# Substitutions in a minibinder against a Gloeothece response regulator receiver protein

The target is a response regulator receiver protein from Gloeothece.

Target sequence: MFAEVEDLTARKLLMVDDDLAICEVVKGALEDLAGWEVMTINSPQQGLVEVVRQQIDALILDLRMPQIDGLAFLRELKQNPNNPSIPVILLTAETGLPNGGCLAQLGVVGVIGKPFNAILLHRQIMALLGWA

Starting binder: DRIIIRDMRELADGVYLVVVQRDTDDPGMVELRGRIFVHEVDPKTGEISFRVYRRRRKVPVDADKEKIVREIIDELKAEYEEDKARRAAQ

The predicted pose of the binder on its target:
């Protein structure tokens, strides 16, 4: 079975998640199937630094990290007016999220559950971000 | 730089196979990359685990890519099954 993949726009994503295995899955799937550059960060503190230093098209963020929860990470990111406005996709197993208005104020454009379909992940992200 | 999908299938619930072809710095060579992605949910705890198996080969642009892709898939499946058996024995 052969297909040619043409990505209309090169994309750079930042993923912040402390689980090394999920980072490998997401990075591998998105690089192979969409041709995007995915930078993975396993430390929330480094995530806050790198989101400012890199030109990021989207942030993929897990809500549960040992040092700072994902919502607190987003609030901290939003407190600095010099930070770019970056669309955020939550990648999480969590239920009971804040309502959509609260999430939208933090830049969240969608939520993708764990587990996810690795060969469809890029399409889910494209749909949420309007890339395609 | 183009990405050619050579195979893309769900082998089982939570088990995904992808084989792609990428260009290399050497115009006479391409790279074939195979991966198996595994997502497992512990039925008792609900905890989710992830694993990735991978193979890469640089091959001439005129090589029999269909044969090499089949070899990569066979190797990946063998590694996955061996690891699965080893984990089940623990």
């Amino acid at each position: 079975m052969f297909a040619e993949v043409e990505d209309l726009t090169a994309r750079k994503l930042l993923m912040v998640d402390d689980d090394l295995a999920i980072c490998e899955v997401v990075k591998g799937a998105l690089e192979d199937l969409a041709g995007w550059e995915v930078m993975t960060i396993n430390s929330p503190q480094q995530g806050l630094v790198e989101v400012v230093r890199q030109q990021i098209d989207a942030l993929i963020l897990d809500l549960r990290m040992p040092q700072i929860d994902g919502l607190a990470f987003l609030r901290e990111l939003k407190q600095n007016p010099n930070n770019p406005s970056i669309p955020v996709i939550l990648l999480t197993a969590e239920t009971g999220l804040p309502n959509g208005g609260c999430l939208a104020q933090l830049g969240v454009v969608g939520v993708i559950g764990k587990p996810f379909n690795a060969i469809l992940l890029h399409r889910q992200i494209m749909a949420l971000l309007g890339w395609a | 730089d183009r990405i050619i999908i050579r195979d893309m299938r769900e082998l089982a619930d939570g088990v995904y196979l992808v084989v792609v072809q990428r260009d290399t710095d050497d115009p006479g060579m391409v790279e074939l990359r195979g991966r198996i992605f595994v997502h497992e949910v512990d039925p008792k705890t609900g905890e989710i685990s992830f694993r990735v198996y991978r193979r890469r080969r640089k091959v001439p642009v005129d090589a029999d890519k269909e044969k090499i892709v089949r070899e990569i898939i066979d190797e990946l499946k063998a590694e996955y099954e061996e690891d699965k058996a080893r984990r089940a024995a623990q």

Every structure and binding outcome described here was predicted by computation, not measured.

## 1. R2→M + F37→L

This mutant was expected to be a much weaker binder than the starting design. Binder F37, on strand 3, had rested against target V25, G28, A29 and A118, and leucine no longer reached G28. A flat ring may cover these small residues better, although position 2 also changed, losing its faint contact with target E6.

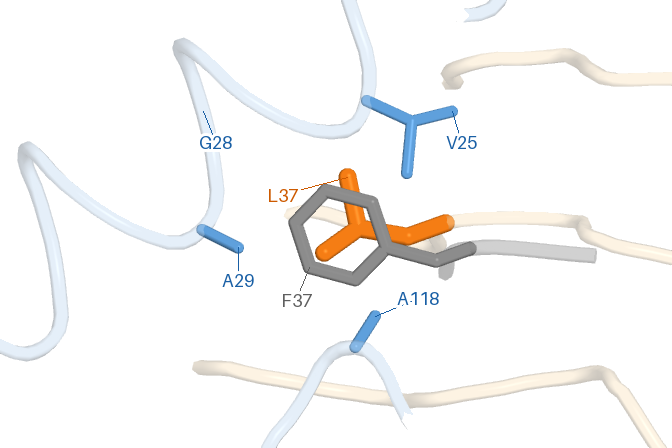
F37→L beside target V25, G28, A29 and A118, with the old side chain gray, the new one orange and target residues blue. In every panel, a dashed line is a polar contact in that particular model; the text goes by what most predictions agree on, which may be fewer bonds.

## 2. D1→Q + I5→Y + D42→S

Together these substitutions gave an expected stronger binder, which became the current lead. On strand 1, Y5 kept isoleucine's contact with target L33, added a hydrogen bond to its backbone and lay against E4 and E6. Its backbone pairing moved from target A3 to E4. Q1 formed backbone hydrogen bonds with target D7 and L8, while S42 stayed clear. Extended strand pairing may explain the gain.

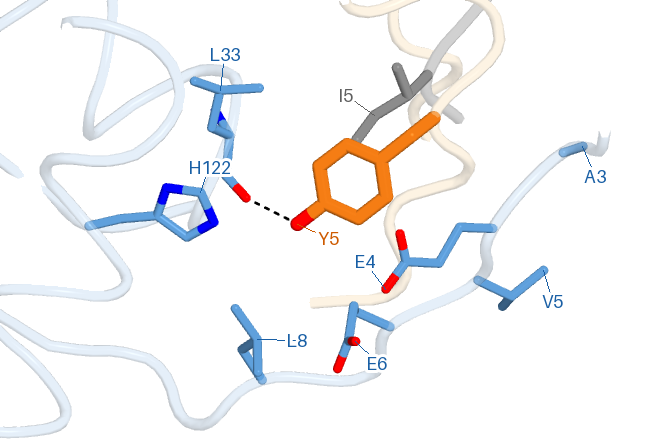
I5→Y near target A3, E4, V5, E6 and L33.

## 3. I4→R + Y16→F

Weaker binding than the current lead's was expected here. R4 still touched target V5, and F16, on strand 2, added target A118 to N117 and I119. Binder R33 lost its close fit against target D32, but the contacts offered no clear explanation.

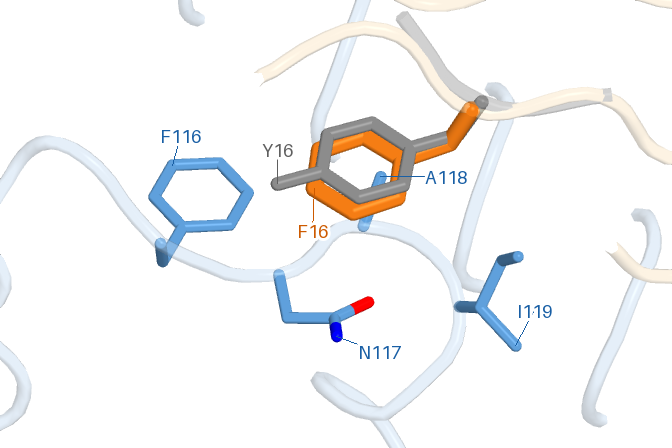
Y16→F near target N117, A118 and I119.

## 4. I3→A + F50→Y

The pair was expected to make a stronger binder and was carried forward. On strand 4, Y50 retained target A21 and I22 and also reached V25 and F116. A3 paired with the backbone of target V5 instead of E6, and Q1 lost its hydrogen bonds. Broader hydrophobic coverage at position 50 plausibly helped, though neither substitution was tested alone.

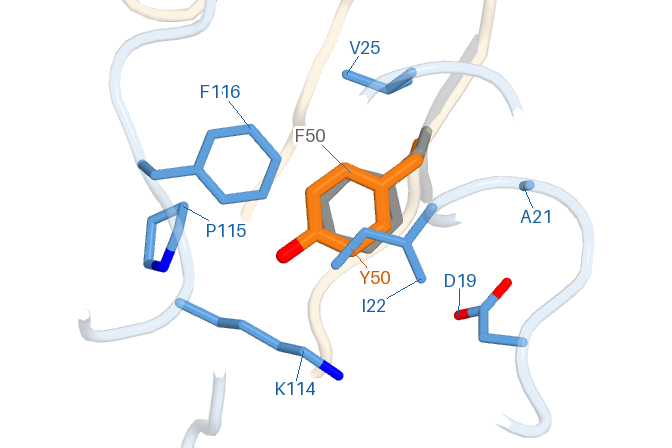
F50→Y among target A21, I22, V25 and F116.

## 5. R9→Q + Y16→F

This mutant was expected to bind about as well as the current lead, which was kept. Position 9 only grazed target I119 either way, and F16 preserved the contacts with target N117, A118 and I119. The hydroxyl of Y16 therefore seemed dispensable here.

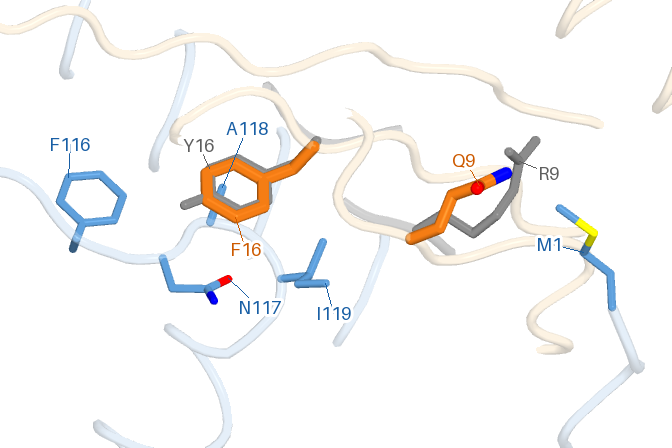
Y16→F and R9→Q near target N117, A118 and I119.

## 6. R9→I + E10→S + F37→L

The prediction was a much weaker binder. Binder positions 9 and 10 were peripheral before and after, whereas L37 again fell short of target G28. Binder R22 also lost its bonds to target E31 and D32. A second large drop involving L37 suggested that the ring mattered.

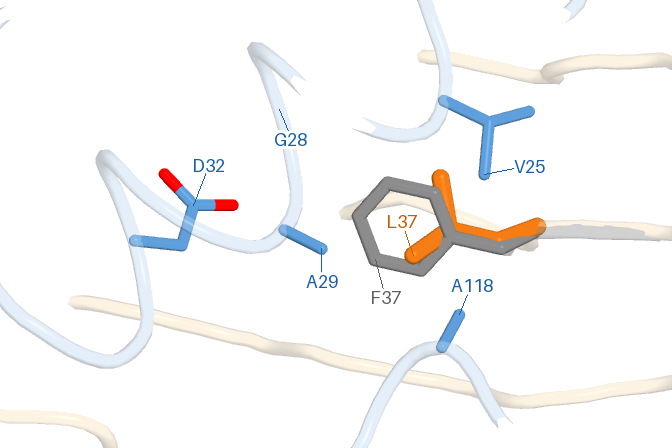
F37→L facing target V25, G28, A29 and A118.

## 7. A3→D + M8→F + I48→W

These changes were expected to yield a weaker binder. D3 gave up backbone pairing with target V5 and sat near acidic E31 and D32, where repulsion was possible. F8 kept target I119 but lost L33, and W48 kept P115 but lost K114. Both larger side chains thus reached less of the target.

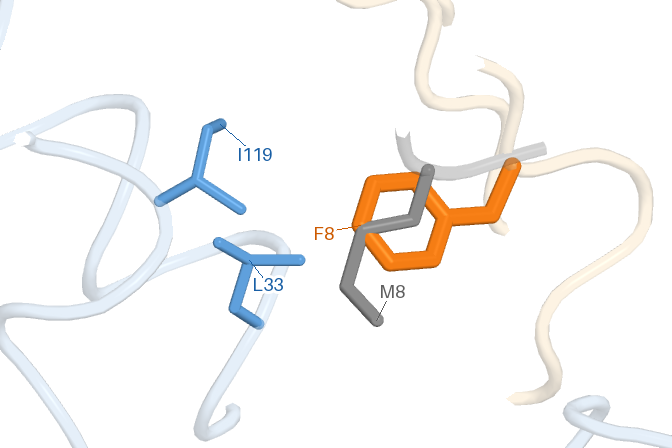
M8→F beside target L33 and I119.

## 8. F37→Y + H39→Q

A weaker binder was expected from this combination. Y37 retained phenylalanine's contacts and added a hydrogen bond to the backbone of target A29. Q39 preserved histidine's hydrogen bond to the backbone of target F116. However, binder R35 no longer lay against target G28 and D32, and burying a hydroxyl may have cost more than its new bond repaid.

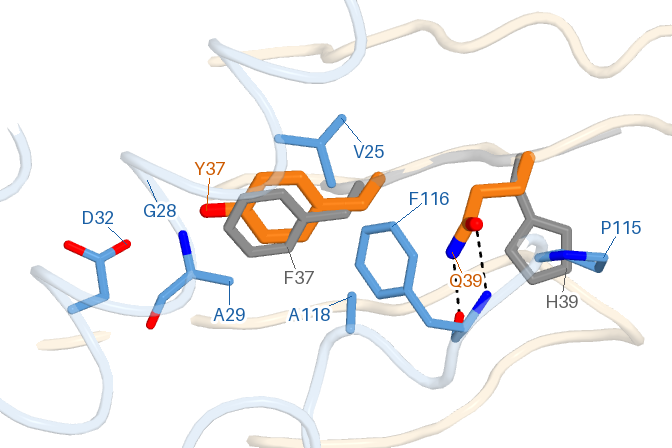
F37→Y and H39→Q near target V25, A29, P115 and F116.

## 9. Y16→L + R33→H + F37→L

This mutant was expected to be a far weaker binder. It could not be placed reliably on the target, so its contacts were unknown. The substitutions removed two rings bordering target A118, along with the arginine that had formed a salt bridge to target D32. Any of these losses could have contributed.

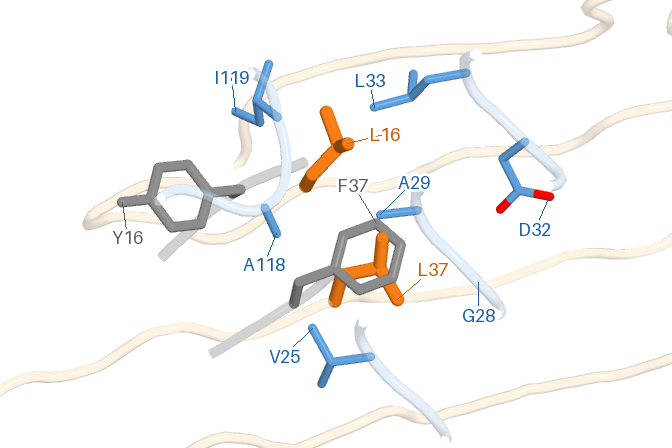
F37→L and Y16→L with target V25, A29, A118 and I119.

## 10. Y50→M

On its own, this substitution made for an expected much weaker binder. Methionine still touched target I22, V25 and F116 but lost A21. The large effect suggested that this patch needs the breadth and rigidity of a ring, which a flexible hydrophobic chain lacks.

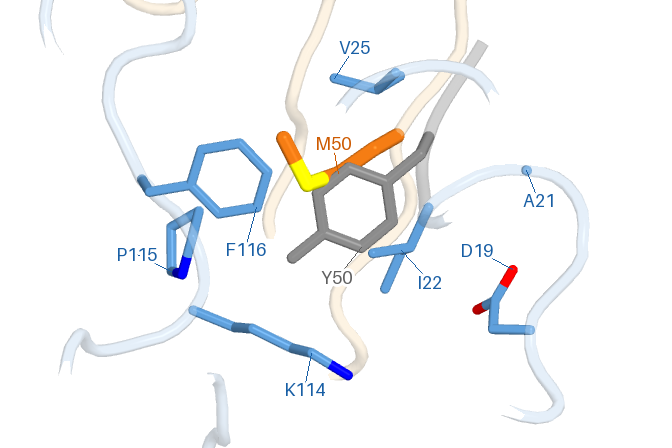
Y50→M among target A21, I22, V25 and F116.

## 11. R6→Y

The mutant was expected to be a stronger binder and became the current lead. Arginine had leaned on target F2, whereas tyrosine lay against M1 and A3. Binder Q1 and position 3 regained backbone pairing with target L8 and E6, and I4 met target V5. Tyrosine favors strands and probably steadied this pairing while covering nonpolar surface.

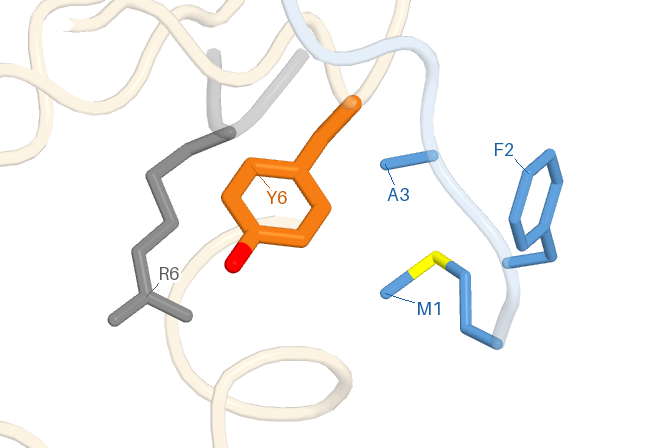
R6→Y beside target M1, F2 and A3.

## 12. Q1→S + R9→I + R51→P

Much weaker binding was expected of this trio. S1 kept the pairing with target L8 and added contacts with D7 and G35, while I9 and P51 made no lasting contact. Proline lacks a backbone NH and may have distorted strand 4 next to Y50, though it was not tested alone.

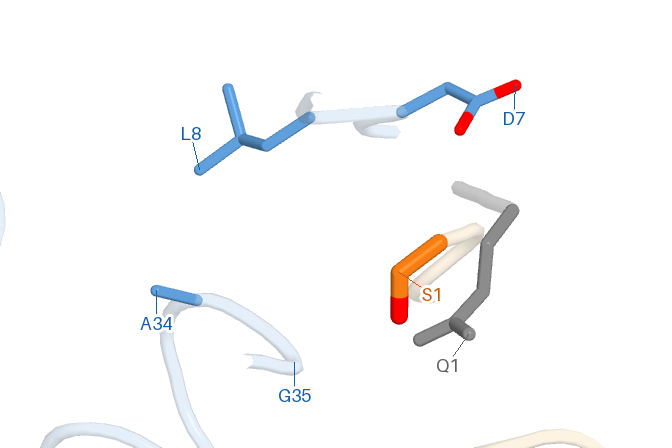
Q1→S near target D7, L8 and G35.

## 13. E66→Y

Expected binding was essentially unchanged, and the current lead stayed. Either side chain on the binder's helix touched target M1, but with Y66 present, binder Y6 lost that contact. The new ring may simply have displaced another.

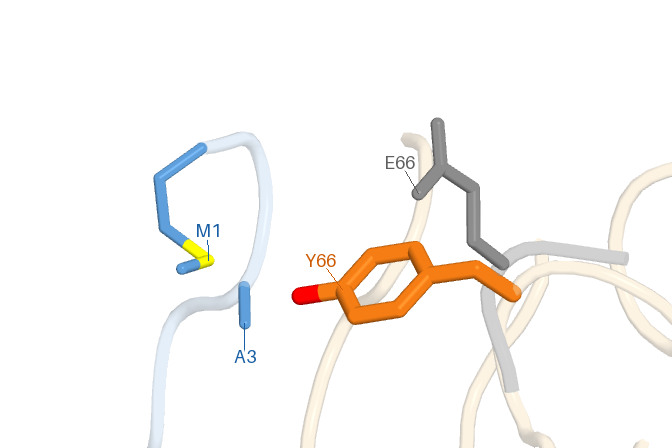
E66→Y near target M1 and A3.

## 14. A3→N + Y5→Q + F37→W

This mutant was expected to be a weaker binder. Backbone pairing shifted, with N3 moving from target E6 to V5 and Q5 from target E4 to A3. N3 added hydrogen bonds to the backbone of target E31 and D32, but Q5 lost E6 and W37 lost I119. The shifted strand, which also left Q1 unpaired, may have outweighed the new bonds.

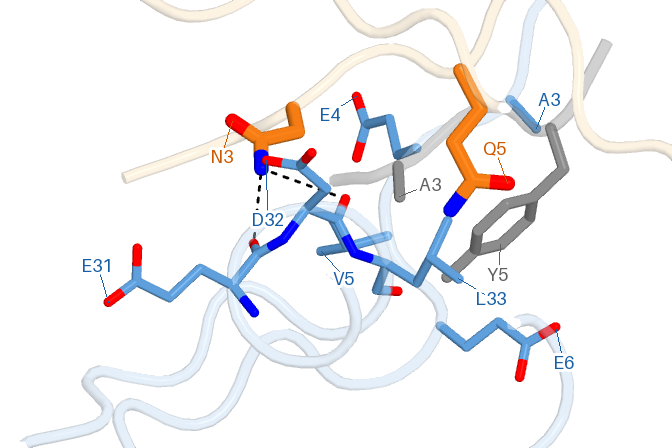
Y5→Q and A3→N near target A3, V5, E6, D32 and L33.

## 15. Y6→F + I48→A

The outcome was an expected weaker binder. F6 held target A3 but lost M1, while A48 lost target K114 and only brushed P115. Both substitutions trimmed the edges of the interface, and either could have caused the decline.

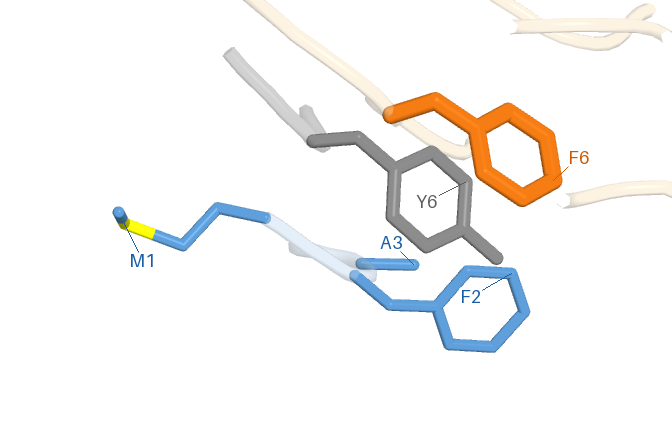
Y6→F beside target M1, F2 and A3.

## 16. H39→Q

Neither a stronger nor a weaker binder was expected, so H39 was retained. Glutamine kept the contact with target P115 and the hydrogen bond to the F116 backbone, suggesting that either donor serves. This pointed to F37→Y as the likelier liability in mutant 8.

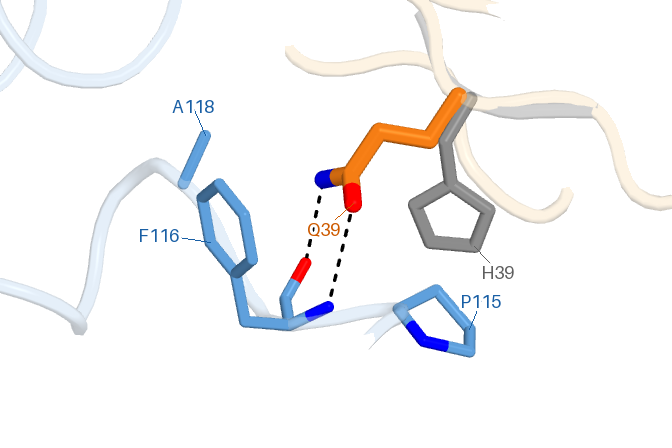
H39→Q near target P115 and F116.

## 17. A3→K + V41→I + Y50→I

This combination was expected to produce a much weaker binder. K3 gained hydrogen bonds to the backbone of target D32 and L33, while binder R22 lost its bond to that of D32. I41 fitted more closely against target P115, but I50 lost target F116. As with methionine, removing the ring at position 50 was the likeliest cause.

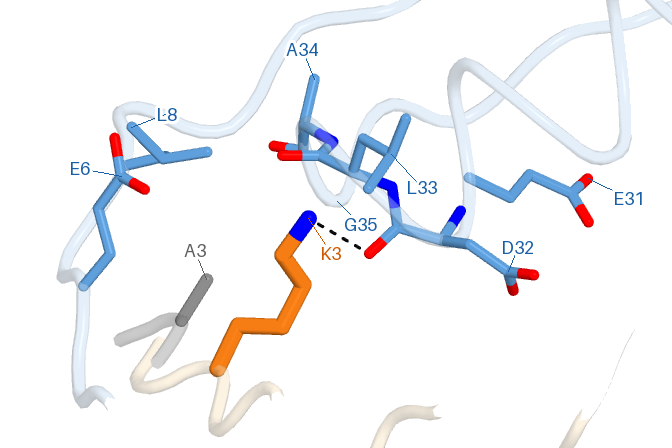
A3→K near target E6, D32 and L33.

## What the target wants from a binder

The best design was mutant 11, carrying D1→Q + I3→A + I5→Y + R6→Y + D42→S + F50→Y. It was expected to be a much stronger binder than the starting design, with a confidently predicted interface.

Final binder: QRAIYYDMRELADGVYLVVVQRDTDDPGMVELRGRIFVHEVSPKTGEISYRVYRRRRKVPVDADKEKIVREIIDELKAEYEEDKARRAAQ

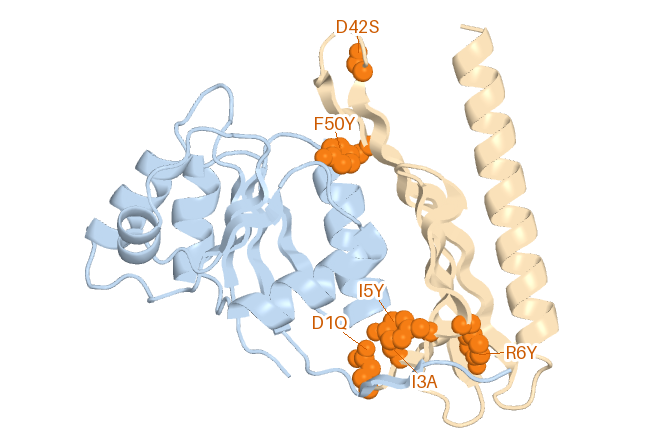
The final complex, with the target pale blue, the binder pale orange and side chains that differ from the start as orange spheres.

The predictions favored a binder strand paired along the target's N-terminal segment, with tyrosines at binder positions 5 and 6. They also favored aromatic rings at the center of the interface: phenylalanine at 37 over target V25, G28, A29 and A118, and tyrosine at 50 against target A21, I22 and F116.

Around these, the preferred models kept a ring at binder position 16 near target I119, a hydrogen bond donor at 39 for the target F116 backbone, isoleucine at 48 against target K114 and P115, and arginines around target D32.

The changes most clearly disfavored were nonaromatic residues at 37 or 50, although only Y50→M was tested alone. Mutants with a larger ring at 37, a polar residue at 3, alanine or tryptophan at 48, or proline in strand 4 were also predicted to bind more weakly, always alongside other substitutions.